# Fitting a nanobody to the helical surface of FliS

A patch of protein helices that mixes leucine, methionine and aromatic rings with serine, glutamine and arginine poses a familiar problem: a binder has to cover the greasy parts without leaving polar groups buried and unpaired. Here the patch belongs to FliS, a flagellar secretion chaperone from Gammaproteobacteria, and the binder is a nanobody. The structures are all models, so read every effect on binding as a prediction.

Target: MGFGYGAGAYQQVRSHGGVESADPHGLITLLMDGALERLVKARAHMLRGEVAAKGETISRCIEIIGGLRDSLDPKVDTAMVERLDSLYEYMSRRLLQANLRDDADILDEVSGLLQQLRDSWVQIAPVARAVGA

Starting nanobody: QVQLQESGGGLVQAGGSLRLSCAAAGRTFSKSPMGWFRQAPGKEREFVGTMLSSADFTYYADSVKGRFIISRDNAKNTVYLQMNSLKPEDTAVYYCAAGRNIFALFGTPDYWGQGTQVTVSS

Modelled complex:
């Protein structure tokens, strides 16, 4: 039973206290979910005119995306990692624009991209876990 | 399963333009990440570009940035590659490809078309 293609795209992600995670796939999933959650919150703040909370929440999302970028492991597949990095860079750049322009459509764009990436990541989860359930 | 069929290849002079089409069949076309690859004579197959179905995100190889444009028509289950300012170095068999997920597409795609020949004369 093996991992789907791309499962090794990220370095081992450290858990609390810097110890290597026993579930590195799950930690990446949590980062993606955290970014998605903040996109939902940022959209709500934007629509309610809560400028400071919007900016803070968008900044947090950009930081999580930066963490995902920093976690990429080019040794596994350099070309794949470069393409993933370009996608993350695009998301960060669009989020800065969404904040500047108060443009909820850009938040929806980035949310869709990240959701697609998250769904892809979950699809390549260890098959042993799926079978064991 | 996704079945892919490229068309629109041919002979074109340097500086010219050509538009490739990739017709897809399968139950989940609108959700499958799609891209274009090419293989020049005596070279390994290389990535050309991709377009993700849920957004306007496109990503291109450096050698084609600014010259090639990928687009998608979900109603027709078709992905296009508009190639402008063609150079003799663009001569290759062009393949449409799809992945079961984004990681497959960015790495080694699961589904491939037959390819269509593009020849750019100097």
């Amino acid at each position: 039973m093996g991992f789907g293609y791309g499962a090794g795209a990220y370095q081992q992600v450290r858990s609390h206290g810097g110890v290597e995670s026993a579930d590195p796939h799950g930690l990446i999933t949590l980062l993606m979910d955290g970014a998605l959650e903040r996109l939902v919150k940022a959209r709500a703040h934007m629509l309610r005119g809560e400028v400071a909370a919007k900016g803070e929440t968008i900044s947090r999302c950009i930081e999580i995306i930066g963490g995902l970028r920093d976690s990429l492991d080019p040794k596994v597949d350099t070309a794949m990692v470069e393409r993933l990095d370009s996608l993350y860079e695009y998301m960060s750049r669009r989020l800065l624009q969404a904040n500047l322009r108060d443009d909820a459509d850009i938040l929806d764009e980035v949310s869709g991209l990240l959701q697609q990436l998250r769904d892809s990541w979950v699809q390549i989860a260890p098959v042993a876990r799926a079978v064991g359930a | 399963q996704v079945q892919l069929q490229e068309s629109g290849g041919g002979l074109v002079q340097a500086g010219g333009s050509l538009r490739l089409s990739c017709a897809a069949a399968g139950r989940t076309f609108s959700k499958s990440p799609m891209g274009w690859f090419r293989q020049a004579p005596g070279k390994e197959r290389e990535f050309v570009g991709t377009m993700l179905s849920s957004a306007d995100f496109t990503y291109y190889a450096d050698s084609v940035k600014g010259r090639f444009i990928i687009s998608r028509d979900n109603a027709k289950n078709t992905v296009y590659l508009q190639m402008n300012s063609l150079k003799p170095e663009d001569t290759a068999v062009y393949y449409c490809a799809a992945g079961r997920n984004i990681f497959a597409l960015f790495g080694t795609p699961d589904y491939w078309g037959q390819g269509t020949q593009v020849t750019v004369s100097s």

Residues are numbered sequentially along each chain, with no antibody numbering scheme. Initially, the nanobody's CDR2 lies against the target's Ser86, Leu87, Tyr90 and Leu113, while CDR3 covers a surface that includes Met80, Leu84, Leu117, Ser120 and Trp121. Every substitution is in the nanobody, and each variant is compared with the reference, meaning the best design so far.

## 1. Phe106→Tyr

Phe106→Tyr in CDR3 is predicted to be deleterious. The phenylalanine rests on the target's Met80, Arg83 and Leu84, and its backbone hydrogen-bonds to Arg83. With tyrosine, the complex has no reliable modeled arrangement. The added hydroxyl may be poorly accommodated among these largely nonpolar contacts.

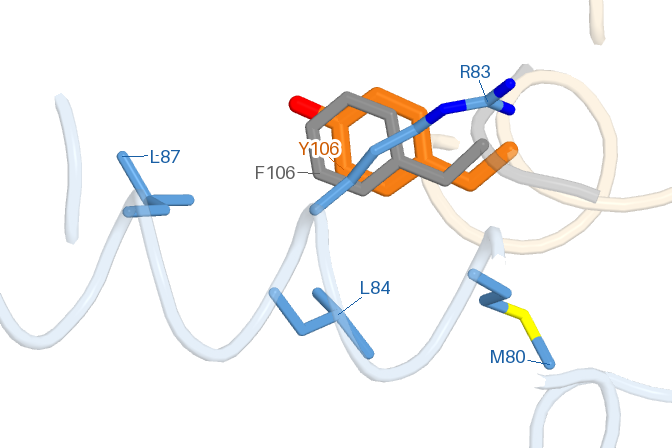
Phe106→Tyr beside Met80, Arg83, Leu84 and Leu87, with the old side chain gray, the new one orange and target residues blue. Throughout, dashed lines are the polar contacts of just the one model drawn; the description keeps to bonds found in a majority of the models.

## 2. Phe106→Trp

Tryptophan at the same position is predicted to be beneficial. It keeps the packing against the target's Met80, Arg83 and Leu84 and the backbone hydrogen bond, while the binder's Phe103 trades contact with target Tyr10 for Tyr5. The broader indole probably covers this patch more fully, which suggests that bulk alone is not tyrosine's problem. This variant becomes the reference.

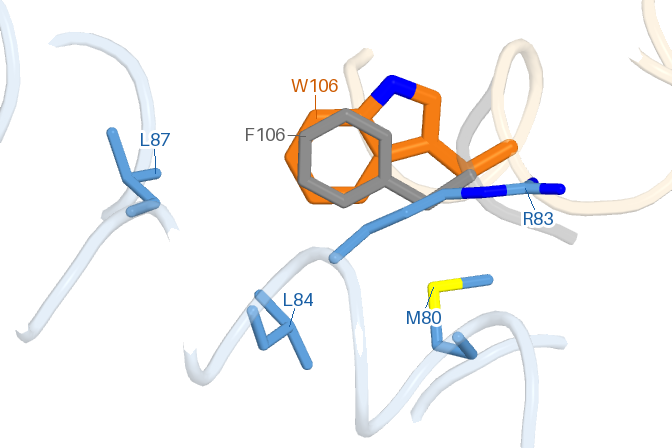
Phe106→Trp with target Met80, Arg83, Leu84 and Leu87.

## 3. Gly107→Val

The prediction for Gly107→Val in CDR3 is deleterious. Glycine only grazes the target's Met80, whereas valine reaches Tyr5. A new contact need not be a gain: a branched side chain may crowd this spot or restrict a backbone shape that glycine allows.

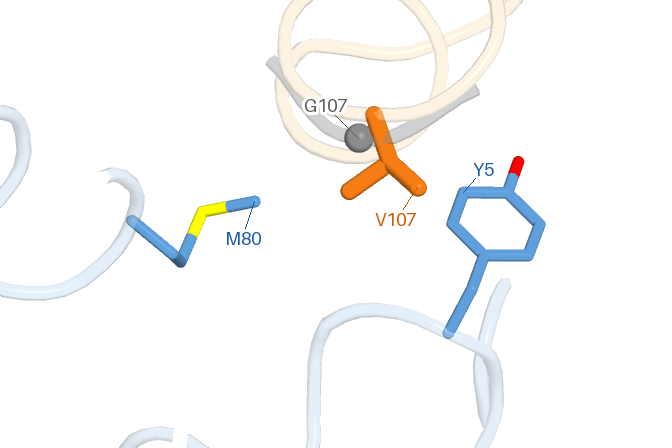
Gly107→Val near target Tyr5 and Met80.

## 4. Phe57→Ser

In CDR2, Phe57→Ser is predicted to be strongly deleterious. The ring lies across the target's Ser86, Leu87, Tyr90 and Leu113, and the serine variant cannot be placed with confidence. A small polar side chain presumably leaves too much of that hydrophobic surface uncovered.

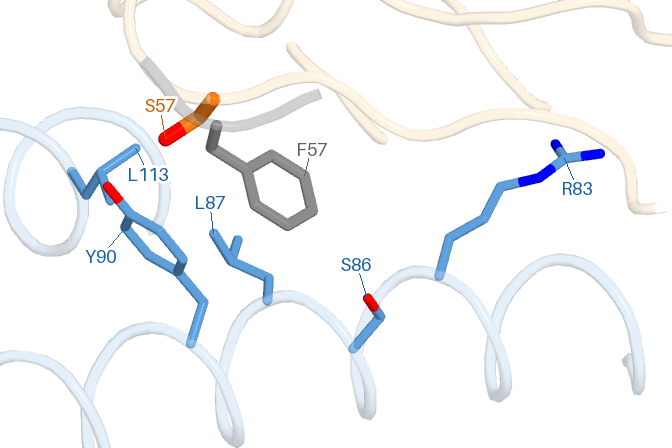
Phe57→Ser, laid onto the earlier design's pose, with target Arg83, Ser86, Leu87, Tyr90 and Leu113.

## 5. Ser54→Arg

Ser54→Arg, also in CDR2, has a deleterious predicted effect. In the reference, serine sits against the target's Gly112 and hydrogen-bonds to the backbone of Leu113. Arginine makes no consistent target contact, perhaps because it is too long to tuck in so close to the helix.

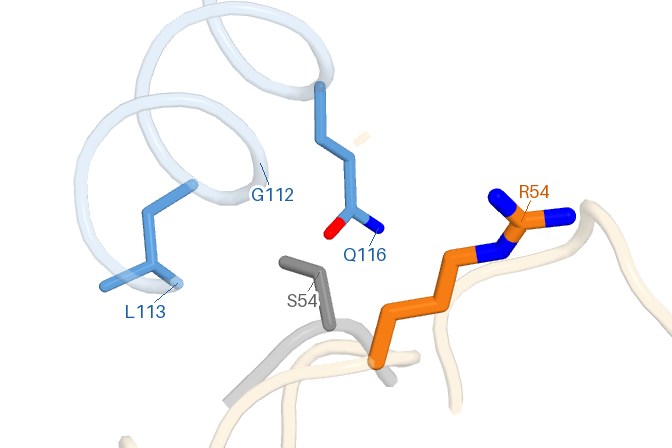
Ser54→Arg beside target Gly112, Leu113 and Gln116.

## 6. Ser54→Ala

Ser54→Ala is predicted to be neutral. Alanine gives up the hydrogen bond but nestles against the target's Gly112 and Leu113. Taken with arginine, this suggests that small size matters more here than the hydroxyl. The reference keeps serine.

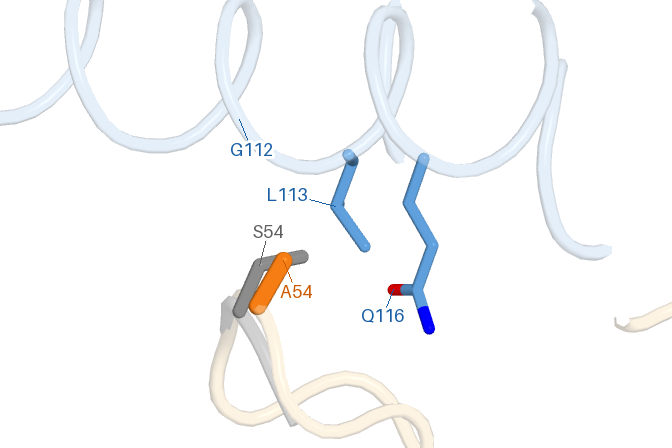
Ser54→Ala beside target Gly112, Leu113 and Gln116.

## 7. Phe103→Met

Replacing Phe103 of CDR3 with methionine is predicted to be strongly deleterious. The ring is surrounded by the target's Tyr5, Gly6, Met80, Leu84, Leu117, Ser120, Trp121 and Ile124, and no dependable binding geometry emerges without it. Methionine is hydrophobic too, but its flexible chain probably cannot fill this pocket as a flat ring does.

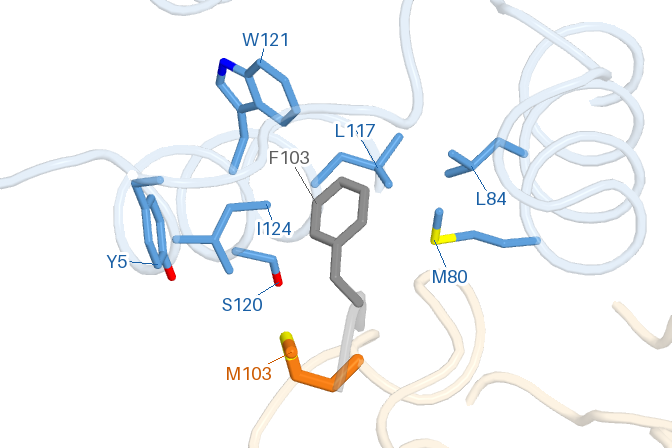
Phe103→Met among target Tyr5, Met80, Leu84, Leu117, Ser120, Trp121 and Ile124.

## 8. Phe103→Tyr

For Phe103→Tyr, the predicted effect is strongly deleterious. Tyrosine retains the ring that occupies the pocket, yet its model gives no trustworthy placement. The likely difficulty is the hydroxyl, which needs both extra room and a polar partner in a mostly nonpolar enclosure.

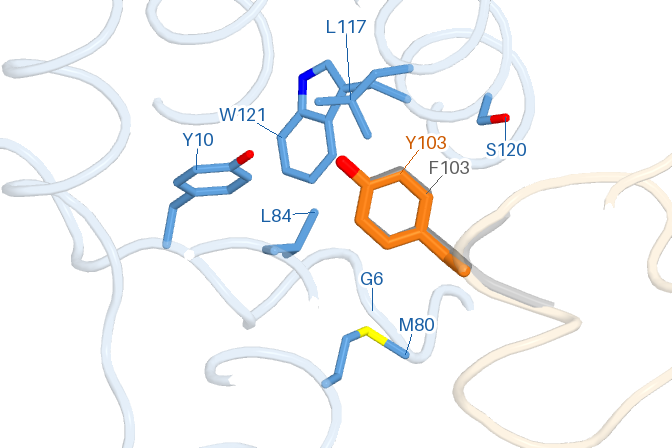
Phe103→Tyr among target Gly6, Tyr10, Met80, Leu84, Leu117, Ser120 and Trp121.

## 9. Pro33→Ala

Pro33→Ala in CDR1 is predicted to be deleterious. Proline only brushes the target's Gln116, and alanine has no persistent contact. So small a difference explains little, though proline's rigidity may help hold the neighboring loops in position.

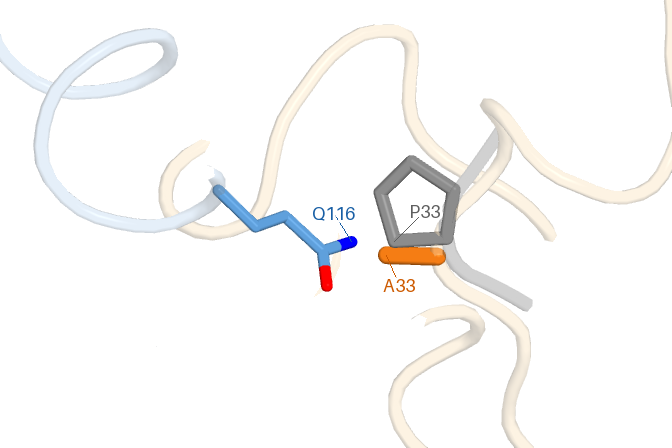
Pro33→Ala near target Gln116.

## 10. Arg100→Lys

Arg100→Lys in CDR3 comes out as beneficial in the prediction. Both side chains are positively charged, and both just skim the target's Gln123. Elsewhere, the binder's Phe103 loses its contact with target Tyr5. These contacts do not account for the gain. Lys100 joins Trp106 in the new reference.

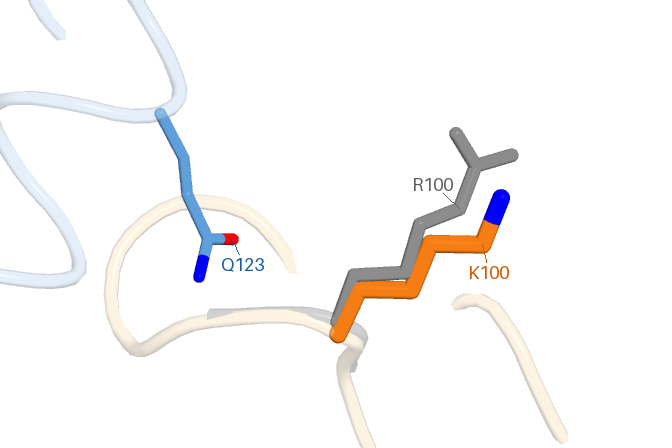
Arg100→Lys near target Gln123.

## 11. Ile102→Met

The CDR3 substitution Ile102→Met is predicted to be strongly deleterious. Isoleucine fits against the target's Gln116, Leu117 and Ser120, with a backbone hydrogen bond to Ser120. Methionine leaves the position of the binder uncertain. Its longer, unbranched chain may fail to brace the loop against the helix.

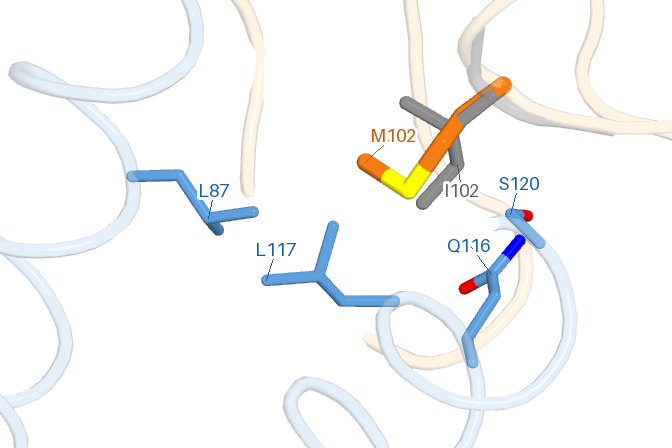
Ile102→Met with target Leu87, Gln116, Leu117 and Ser120.

## 12. Phe103→Leu

A strongly deleterious effect is predicted for Phe103→Leu. The phenyl ring's contacts, including those with the target's Met80, Leu84, Leu117 and Trp121, give way to a complex that cannot be modeled reliably. Alongside methionine and tyrosine, leucine suggests that the pocket selects for both a flat shape and a nonpolar edge.

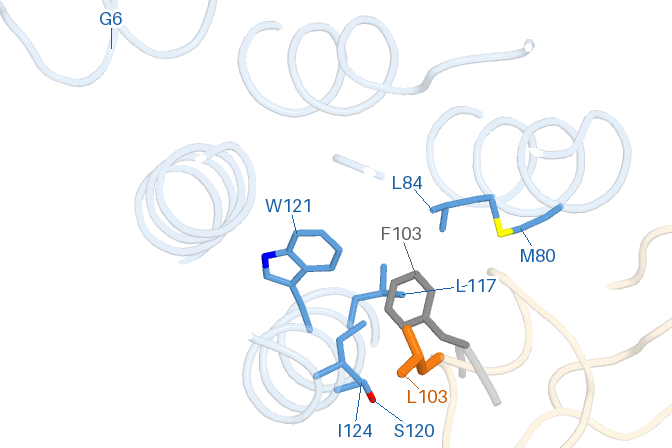
Phe103→Leu among target Gly6, Met80, Leu84, Leu117, Ser120, Trp121 and Ile124.

## 13. Gly107→Ile

Gly107→Ile is predicted to be strongly deleterious. Where glycine hardly meets the target's Met80, isoleucine presses on both Met80 and Tyr5. As with valine, added contact accompanies a poorer prediction, consistent with crowding or loop strain from a branched side chain.

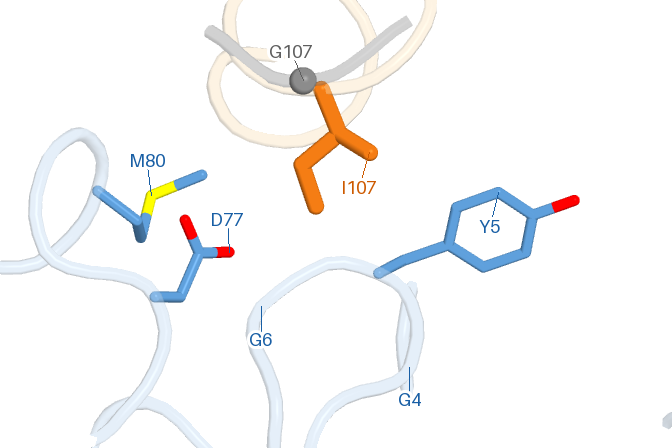
Gly107→Ile near target Gly4, Tyr5, Gly6, Asp77 and Met80.

## 14. Ile102→Leu

With Ile102→Leu, the prediction is deleterious. Leucine keeps the same target partners, Gln116, Leu117 and Ser120, and the backbone hydrogen bond, so the contacts alone do not explain the loss. Isoleucine branches next to the backbone, unlike leucine or methionine, and that may give a closer fit or a steadier loop.

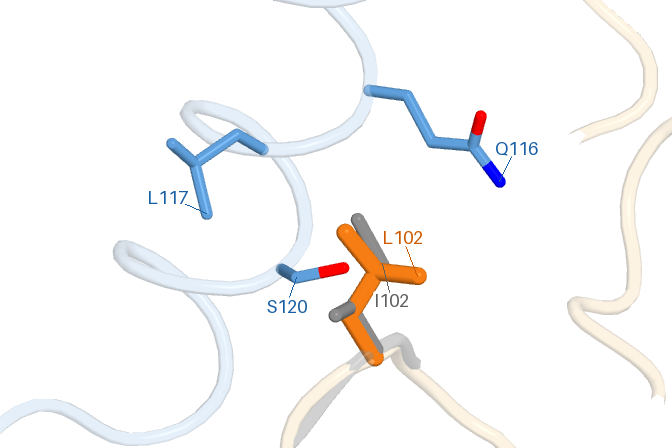
Ile102→Leu against target Gln116, Leu117 and Ser120.

## 15. Asn101→Leu

Asn101→Leu in CDR3 is predicted to be strongly deleterious. Asparagine leans on the target's Ser120 and hydrogen-bonds to Gln123, while the leucine variant finds no convincing orientation. Leucine is similar in size but has no side-chain hydrogen-bonding groups, so this polar edge of the site probably needs the amide.

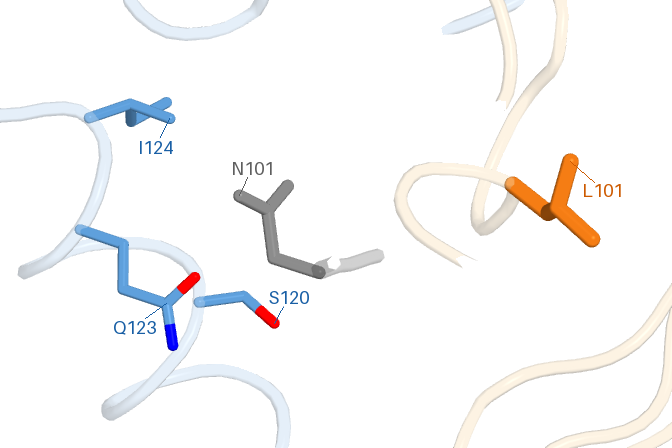
Asn101→Leu, laid onto the earlier design's pose, with target Ser120, Gln123 and Ile124.

## 16. Phe57→Tyr

Phe57→Tyr is predicted to be beneficial. The ring stays on the target's Leu87, Tyr90 and Leu113 and loses contact with Ser86. It preserves the aromatic cover that serine lacks, but no new hydrogen bond appears to explain the gain. The hydroxyl may simply remain accessible to water here. Tyr57 is carried forward.

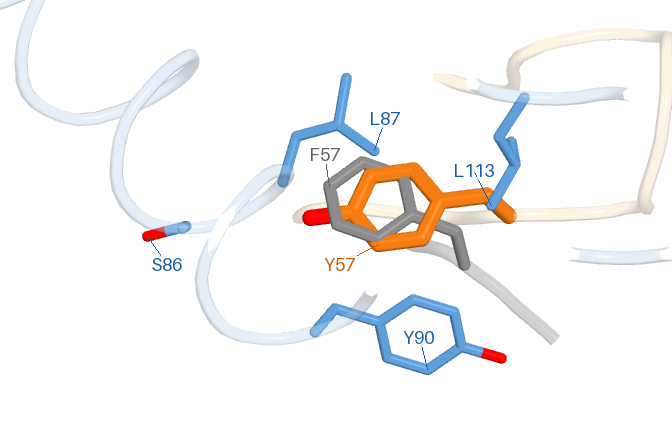
Phe57→Tyr with target Ser86, Leu87, Tyr90 and Leu113.

## What FliS wants from a binder

The best design is Phe57→Tyr/Arg100→Lys/Phe106→Trp. It is predicted to be a large improvement over the start, and its interface is modeled with confidence.

Final nanobody: QVQLQESGGGLVQAGGSLRLSCAAAGRTFSKSPMGWFRQAPGKEREFVGTMLSSADYTYYADSVKGRFIISRDNAKNTVYLQMNSLKPEDTAVYYCAAGKNIFALWGTPDYWGQGTQVTVSS

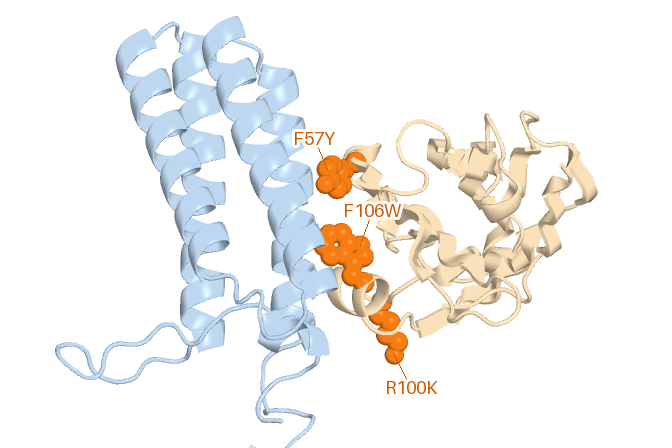
The final complex, with FliS pale blue, the nanobody pale orange and the side chains that differ from the start as orange spheres.

The predictions favor an interface carried by aromatic side chains, each matched to its surroundings. In CDR3, they favor phenylalanine at 103 for the pocket lined by the target's Met80, Leu84, Leu117, Trp121 and Ile124, and tryptophan at 106 over Met80, Arg83 and Leu84. In CDR2, position 57 prefers a ring over the target's Leu87, Tyr90 and Leu113, with tyrosine the best tested.

Around these anchors, the models favor the binder's Ile102 against target Leu117 and Ser120, Asn101 as a polar partner for target Gln123, and a small residue at 54 beside target Gly112. They also prefer the binder's Pro33, Lys100 and Gly107, although these make little direct contact. In the final model, the binder's Ser53 and Ser54 hydrogen-bond to target Gln116, its Leu52 and Ala55 cover Leu113, and its Phe47 and Tyr59 rest on Arg83. Of those binder positions, only 54 is tested.

The predictions argue against tyrosine at 103 or 106, aliphatic replacements for Phe103, serine at 57, arginine at 54, branched side chains at 107 and leucine in place of Asn101. Even methionine or leucine at 102 is disfavored, so on this surface matching shape appears to matter as much as being hydrophobic.